Mutating a minibinder against a DUF309 domain protein

The binder covers a mostly helical surface of a DUF309 domain-containing protein from Pseudomonadota, where aromatic and leucine side chains lie among polar and acidic ones. Every structure and binding outcome described here comes from computational prediction, not measurement.

Target sequence: MHYLWQWDELAQHWNNNEFQEVHDWLNERWSKVVKASPAGDKDPDARFIQGLAFAALALYFTQDGNQEGACLLLDDALMVLPQYAPSHMGIMVEPILETLHTLRPAISLLGPDDECPFQPFVYNKLMFDRGQYQHG

Starting binder, 83 residues: MRRRELIRFLRRSSRALEGKAELLSEEDREIYYETLEELLETGDVDRAIEILEERLPGVFIFSEGFRRELERVYRLYREEEAQ

Predicted structure:
Amino acid sequence: MHYLWQWDELAQHWNNNEFQEVHDWLNERWSKVVKASPAGDKDPDARFIQGLAFAALALYFTQDGNQEGACLLLDDALMVLPQYAPSHMGIMVEPILETLHTLRPAISLLGPDDECPFQPFVYNKLMFDRGQYQHG
Amino acid sequence: MRRRELIRFLRRSSRALEGKAELLSEEDREIYYETLEELLETGDVDRAIEILEERLPGVFIFSEGFRRELERVYRLYREEEAQ
């Protein structure tokens, strides 16, 4: 049984750099998957959603200037998301990984008082494979 | 440990843990801070994780990086008390 995911709202938030809203949306979906799955938080879809939420929080902390939070969440996202390449649940993973791999070393070069280098920043858009996403 | 002392300590020791607190509701933030206070008193990271996973089941609590940060923060707290 496959789910129809309403990715339009997620993509709208992600593509407009509204990463707190992305995180909140994903947290709601994560909770539903975990509740419905006999595997709970070990469900592969739940783990993927978690990885996306780590990425979104990392981008949020980057925009907020919270270097330490960004680095911690980038590392968590990079631990989880690569195993879902090239795509999972209709979402292309490689464009997300490209953004994270670009950010991770750049943030590490900042001193404690440096301004965040990502204002304004253009992150890769959320990309979808054809078989899972039917944008109306 | 006083709540104001915890917050000042987090601000200078872990912007990551401070930042996570700001994302929580007022009710969940209280649980988070109470757990961190207990952690700094006991050093029991496993217990802190257990409490947070039970009471604050959220998408970011199950992070491997979060565990490491709790361990690091406890060590820093001990080092500051030794001075």

All mutations are in the binder. Each mutant is built from, and compared with, the best design so far, called the working design.

1. Binder Val59, in a loop, makes a backbone hydrogen bond to target Asn27, and binder Arg72, in helix 5, grazes target Glu68. What is the predicted binding outcome of V59P with R72K? An improvement, and both are kept. The proline rests against target Asn27, Trp30 and Gln50, with a backbone bond to Gln50, while the lysine forms a salt bridge with Glu68. Either could explain the gain.

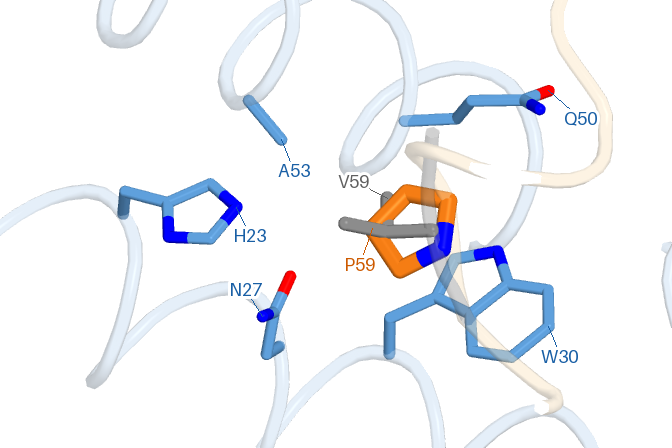
V59P beside target Asn27, Trp30 and Gln50, with the old side chain gray, the new one orange and the target blue. Dashes in these pictures mark polar contacts in a single prediction; the description keeps to bonds found in a majority of the models.

2. Binder Pro59 holds those contacts, while Glu69 in helix 5 lies against target Leu72, near the like-charged target Glu68. What happens to predicted affinity with P59F and E69F? It falls sharply. The binder shifts, and its Phe59 only brushes target Phe54, although its Phe69 meets Glu68 and Leu72. Losing the loop's hold may contribute.

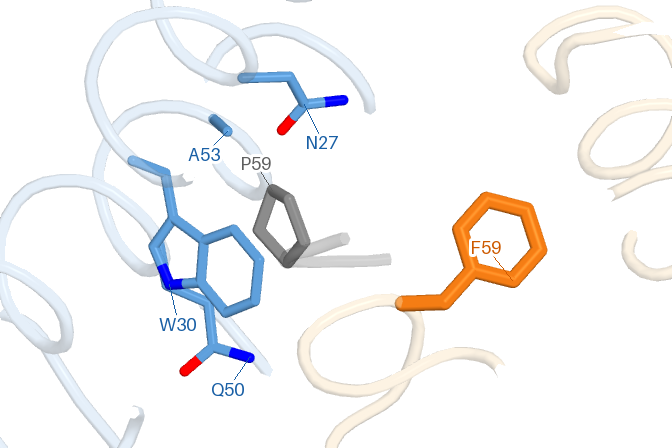
P59F beside target Asn27, Trp30, Gln50 and Ala53.

3. In binder helix 2, Arg15 makes backbone bonds to target Asn66 and Glu68, and Glu22 sits near target Asp64. In the loop, Pro59 meets target Trp30 and Phe60 meets target Leu57. Should R15W, E22P, P59D and F60Y together be avoided? Yes, predicted binding drops steeply. No reliable pose emerges. Proline may disrupt the helix, or aspartate may suit the tryptophan surface poorly.

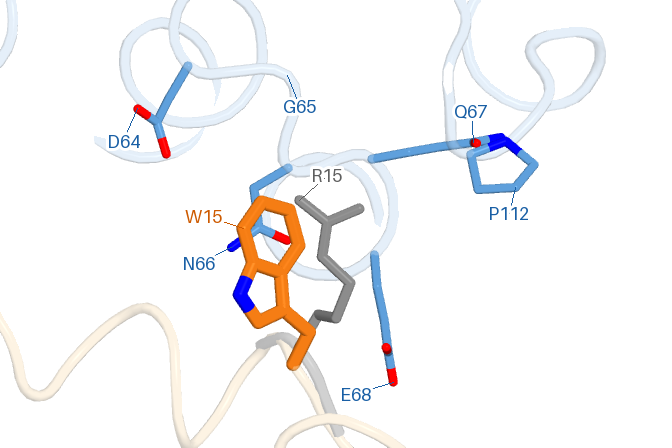
R15W, laid onto the earlier design's pose, near target Asn66 and Glu68.

4. Binder Arg15 also leans on target Glu68, and binder Glu22 faces a like charge in target Asp64. What is the computed outcome of R15M with E22R? A large reduction in binding. The binder cannot be placed with confidence, so no contacts explain why an apparently attractive charge reversal accompanies a loss.

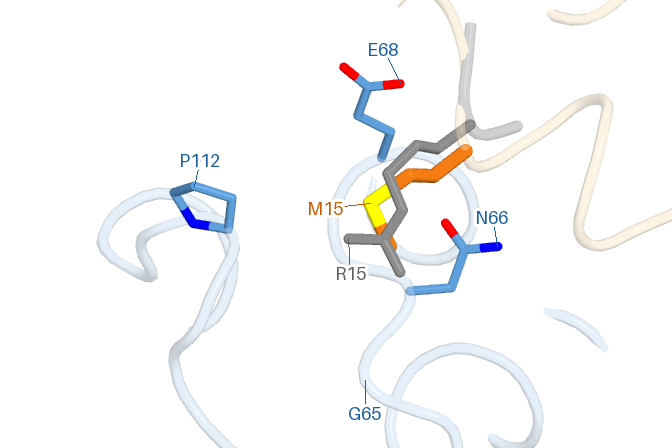
R15M near target Gly65, Asn66 and Glu68.

5. Binder Arg15 and Ala16 touch target Glu68, binder Leu23 in helix 2 covers target Gln20, Leu57 and Tyr60, and binder Glu69 meets target Leu72. What happens to modelled affinity with R15K, A16S, L23I and E69F? It falls sharply, leaving no dependable pose. E69F, shared with mutant 2, is a suspect but is not isolated.

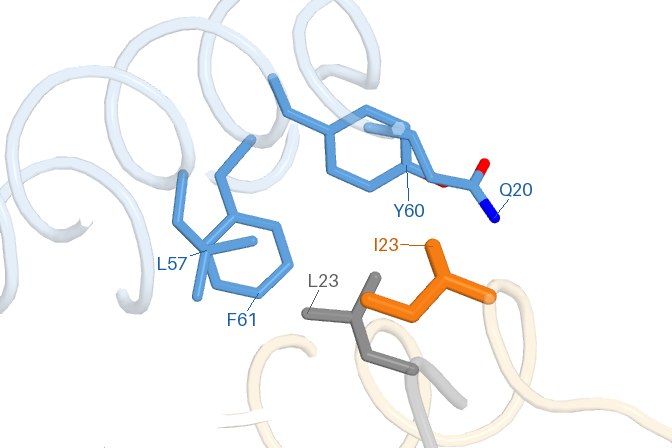
L23I beside target Gln20, Leu57 and Tyr60.

6. Binder Phe60 rests on target Leu57, and binder Lys72 pairs with target Glu68. Should F60L with K72Q be avoided? Yes, predicted binding drops. The leucine meets target His23, Asn27 and Ala53 instead, the glutamine finds no steady partner, and binder Phe62 loses its packing. Both the rearranged loop and the missing salt bridge may matter.

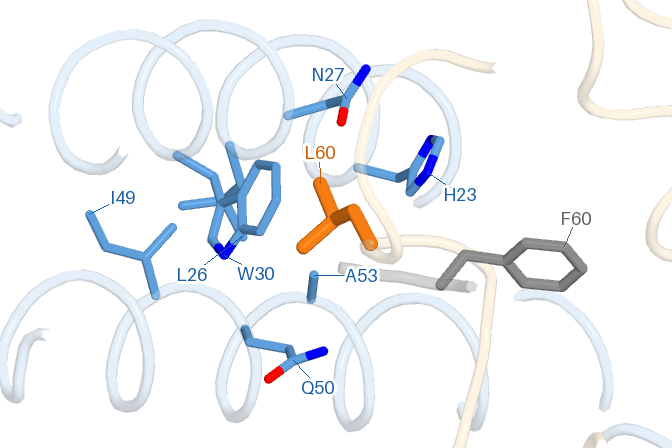
F60L beside target His23, Asn27 and Ala53.

7. Binder loop residue Phe62 lies against target Trp30 and Asp41, and Glu64 in binder helix 5 touches target Met79. What is the predicted binding outcome of F62Q with E64P? An improvement, and both join the working design. The glutamine keeps that packing and adds a hydrogen bond to Asp41, plausibly suiting this partly polar spot. The proline only grazes target Asp76 but might steady the start of its helix.

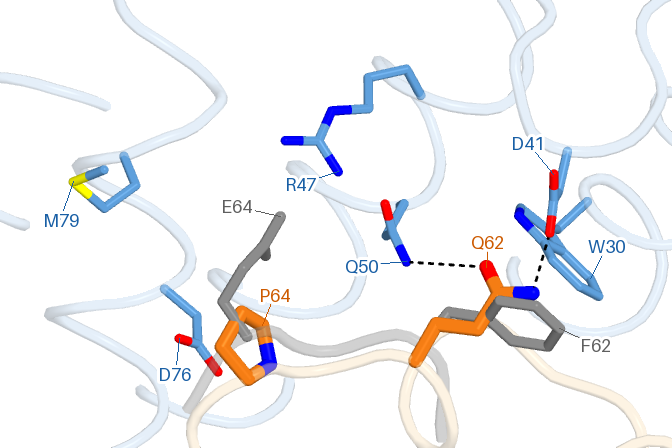
F62Q and E64P with target Trp30, Asp41, Asp76 and Met79.

8. Binder Lys20, in helix 2, hydrogen-bonds to target His23, and binder Gln62 to target Asp41. Binder Leu40 and Arg68 lack steady target contacts. What happens to predicted affinity with K20F, L40V, Q62L and R68E? It falls. The phenylalanine reaches target Phe61 and Leu73, and the valine and glutamate find no partner. The leucine keeps its packing but cannot bond to Asp41, a possible cause.

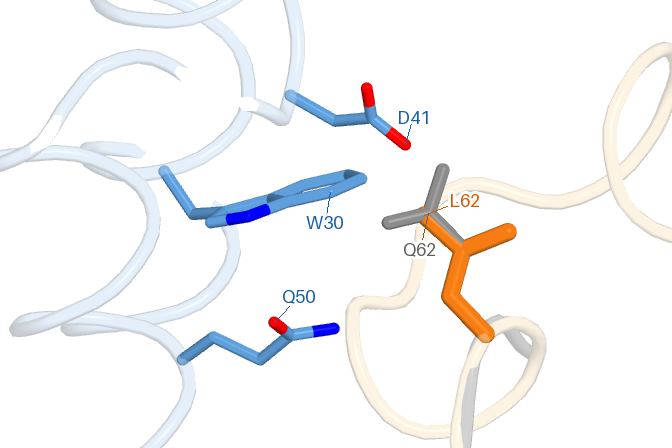
Q62L beside target Trp30, Asp41 and Gln50.

9. Binder Ser13 grazes target Glu68, with which binder Lys72 pairs. Binder Lys20 bonds to target His23, and binder Leu23 covers target Gln20, Leu57 and Tyr60. Should S13L, K20M, L23I and K72R together be avoided? Not necessarily; they are predicted to be neutral, and are not kept. The methionine gains target Phe61 and Leu73, perhaps offsetting the loss of the salt bridge, the Gln20 contact and binder Phe60's packing.

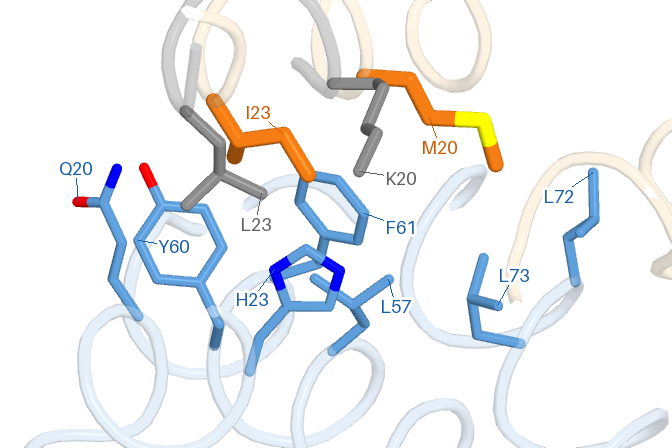
L23I and K20M with target Leu57, Tyr60, Phe61 and Leu73.

10. Binder Lys20 still bonds to target His23, and binder Glu22 remains near target Asp64. What is the computed binding outcome of K20R with E22A? A reduction. The arginine only skims target His23, Asn27, Leu57 and Phe61, and the alanine makes no lasting contact. The lost hydrogen bond may outweigh any relief of repulsion.

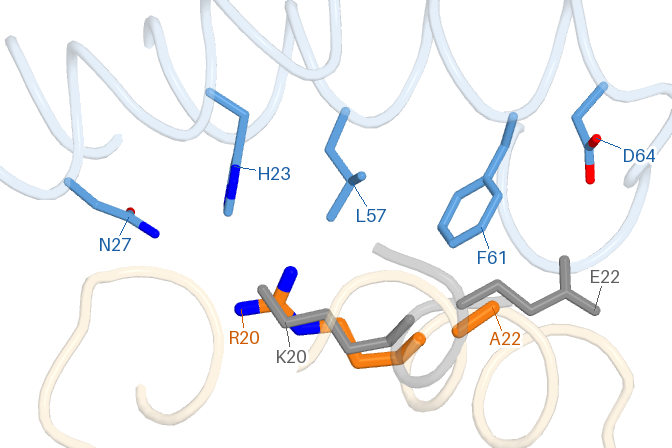
K20R and E22A with target His23, Phe61 and Asp64.

11. Binder Gly58 brushes target Asn27 and Trp30, on which binder Pro59 sits. Binder Lys20 and Lys72 hold target His23 and Glu68, respectively. What happens to predicted affinity with K20F, G58E, P59V and K72R? It rises, and all four are carried forward. The phenylalanine covers target Phe61, Leu72 and Leu73, and burying this hydrophobic patch may help. The valine restores the backbone bond to Asn27, and the glutamate makes only light contact. The Glu68 salt bridge goes, but binder Arg68 gains one with target Asp76.

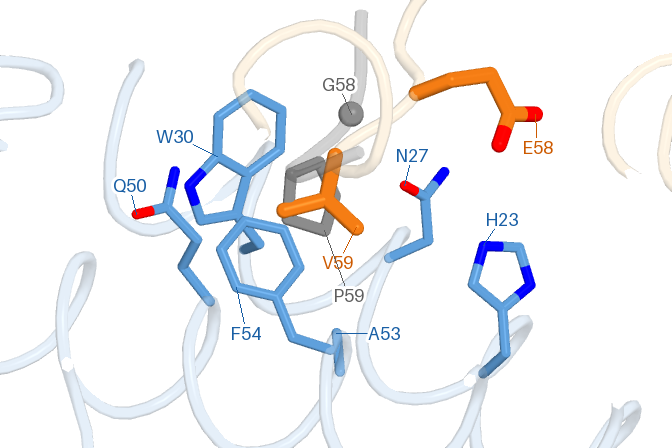
P59V and G58E beside target His23, Asn27, Trp30 and Gln50.

12. Binder Arg15 bonds to target Gly65, Asn66 and Glu68, and binder Glu69 lies by target Glu68 and Leu72. Should R15K with E69N be avoided? Not necessarily; modelled binding is similar, and the working design stands. The lysine retains the backbone bonds to Asn66 and Glu68, and the asparagine bonds to Glu68. Losing the Gly65 bond and the salt bridge to target Asp76 may cancel the gains.

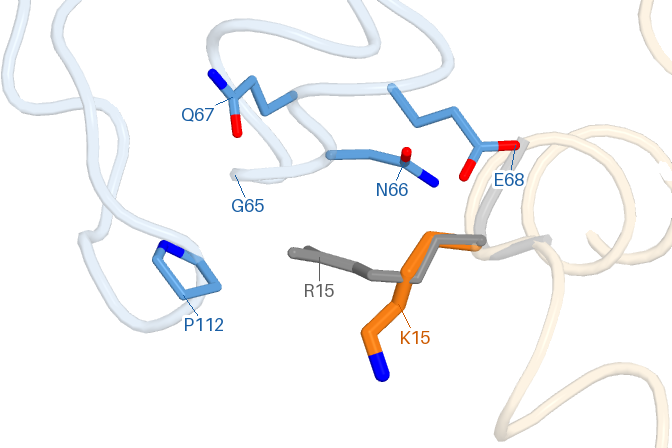
R15K near target Gly65, Asn66 and Glu68.

13. In binder loops, Ser14 lightly touches target Glu68, and Glu58 skims target His23, Asn27 and Trp30. What is the predicted binding outcome of S14T with E58D? No meaningful shift, so neither is kept. The threonine stays peripheral. The aspartate bonds to His23 while the salt bridge to target Asp76 disappears, possibly an even trade.

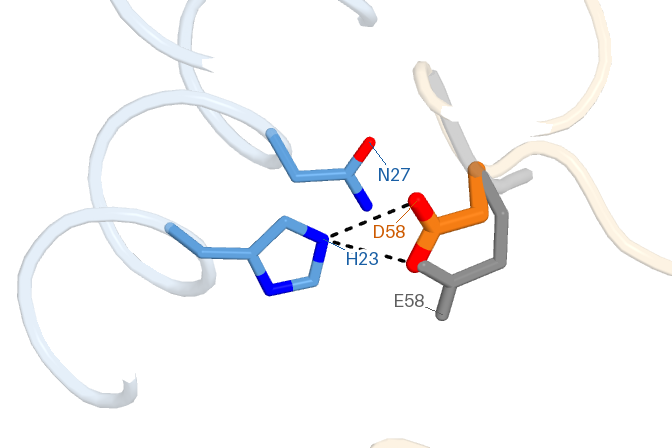
E58D beside target His23 and Asn27.

14. Binder Ala16, Val59, Gln62 and Glu69 contact target Glu68, Asn27, Asp41 and Leu72, respectively. What happens to computed affinity with A16R, V59P, Q62L and E69F? It falls sharply. The arginine pairs with target Asp64 and the proline regains its earlier contacts, but the leucine and phenylalanine hardly reach the target, and binder Arg15 loses its backbone bonds. These losses probably dominate.

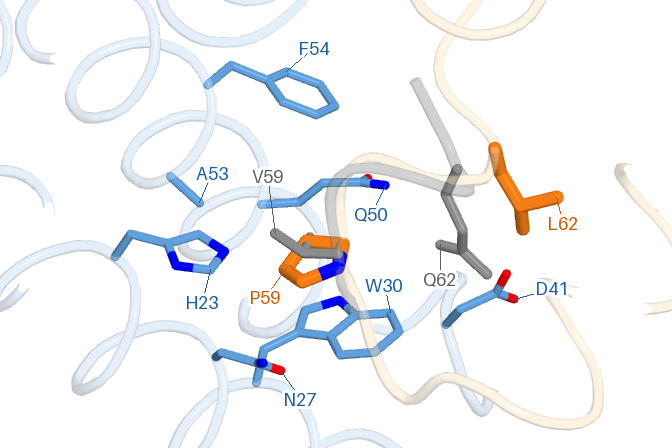
V59P and Q62L with target Asn27, Trp30, Asp41 and Gln50.

15. Binder Arg15 holds target Gly65, Asn66 and Glu68, and binder Glu22 neighbors target Asp64. Should R15Y with E22D be avoided? Not necessarily; the predicted effect is neutral, and neither is adopted. The aspartate has no steady contact. The tyrosine preserves the backbone bonds to Asn66 and Glu68, suggesting that these matter more than the side chain.

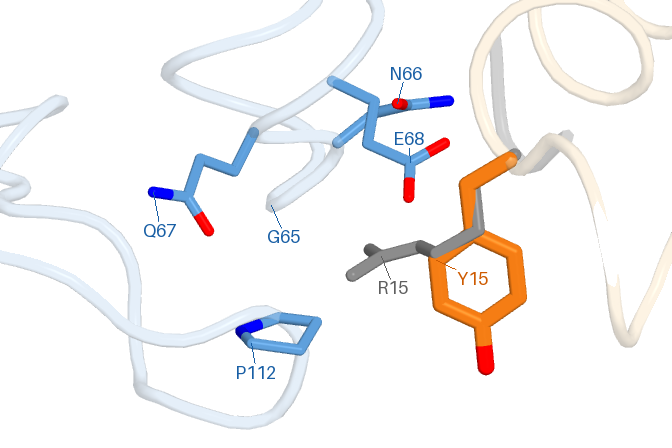
R15Y near target Gly65, Asn66 and Glu68.

16. Binder Phe20 covers target Phe61, Leu72 and Leu73, and binder Val59 rests on target Trp30, Gln50 and Ala53. What is the predicted binding outcome of F20W with V59Y? No meaningful shift, and the working design stays. The tryptophan covers the same patch, and the tyrosine extends to target His23, Phe54 and Leu57. Losses elsewhere, including binder Gln62's contact with Trp30, may offset this.

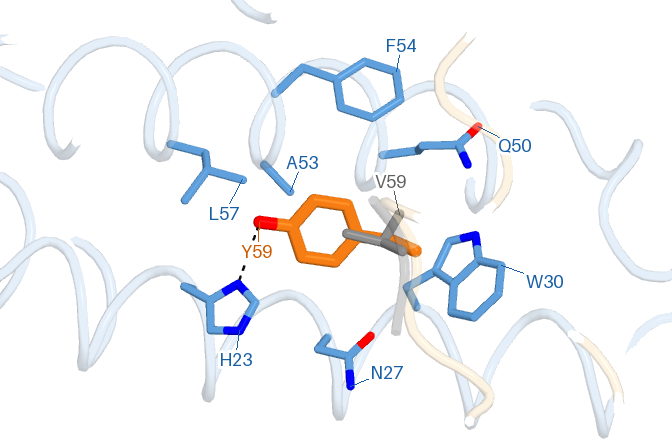
V59Y among target His23, Trp30, Phe54 and Leu57.

The best design is mutant 11, predicted to bind far better than the start. With positions 59 and 72 back to their original residues, its net mutations are K20F, G58E, F62Q and E64P.

Final binder: MRRRELIRFLRRSSRALEGFAELLSEEDREIYYETLEELLETGDVDRAIEILEERLPEVFIQSPGFRRELERVYRLYREEEAQ

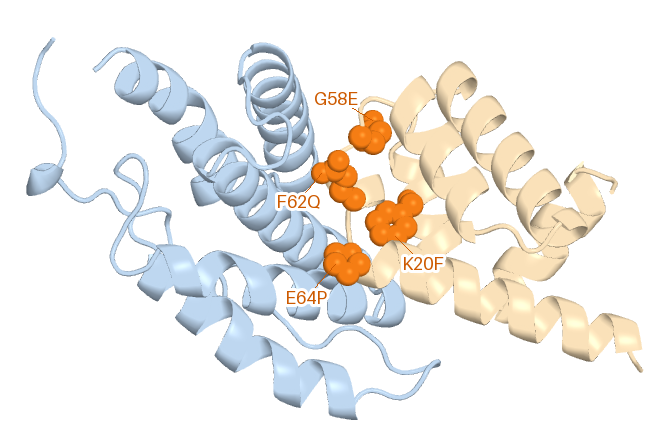
The final complex, with the target pale blue, the binder pale orange and the side chains changed from the start as orange spheres.

The predictions favor an aromatic residue at binder position 20, over target Phe61, Leu72 and Leu73, and an aliphatic one at 23, over target Leu57 and Tyr60. In the binder loop, they accept valine, proline or tyrosine at 59 against target Trp30, and favor glutamine at 62 for bonding to target Asp41. Position 15 supplies backbone bonds to target Asn66 and Glu68 as arginine, lysine or tyrosine, while binder Ser63, Gly65 and Arg68 engage target Asp76.

They disfavor phenylalanine at binder position 69, leucine at 62, replacing Phe60 and removing the acid at 22. Each appears only in mutants with weaker predicted binding, though always alongside other mutations, so none can be blamed alone.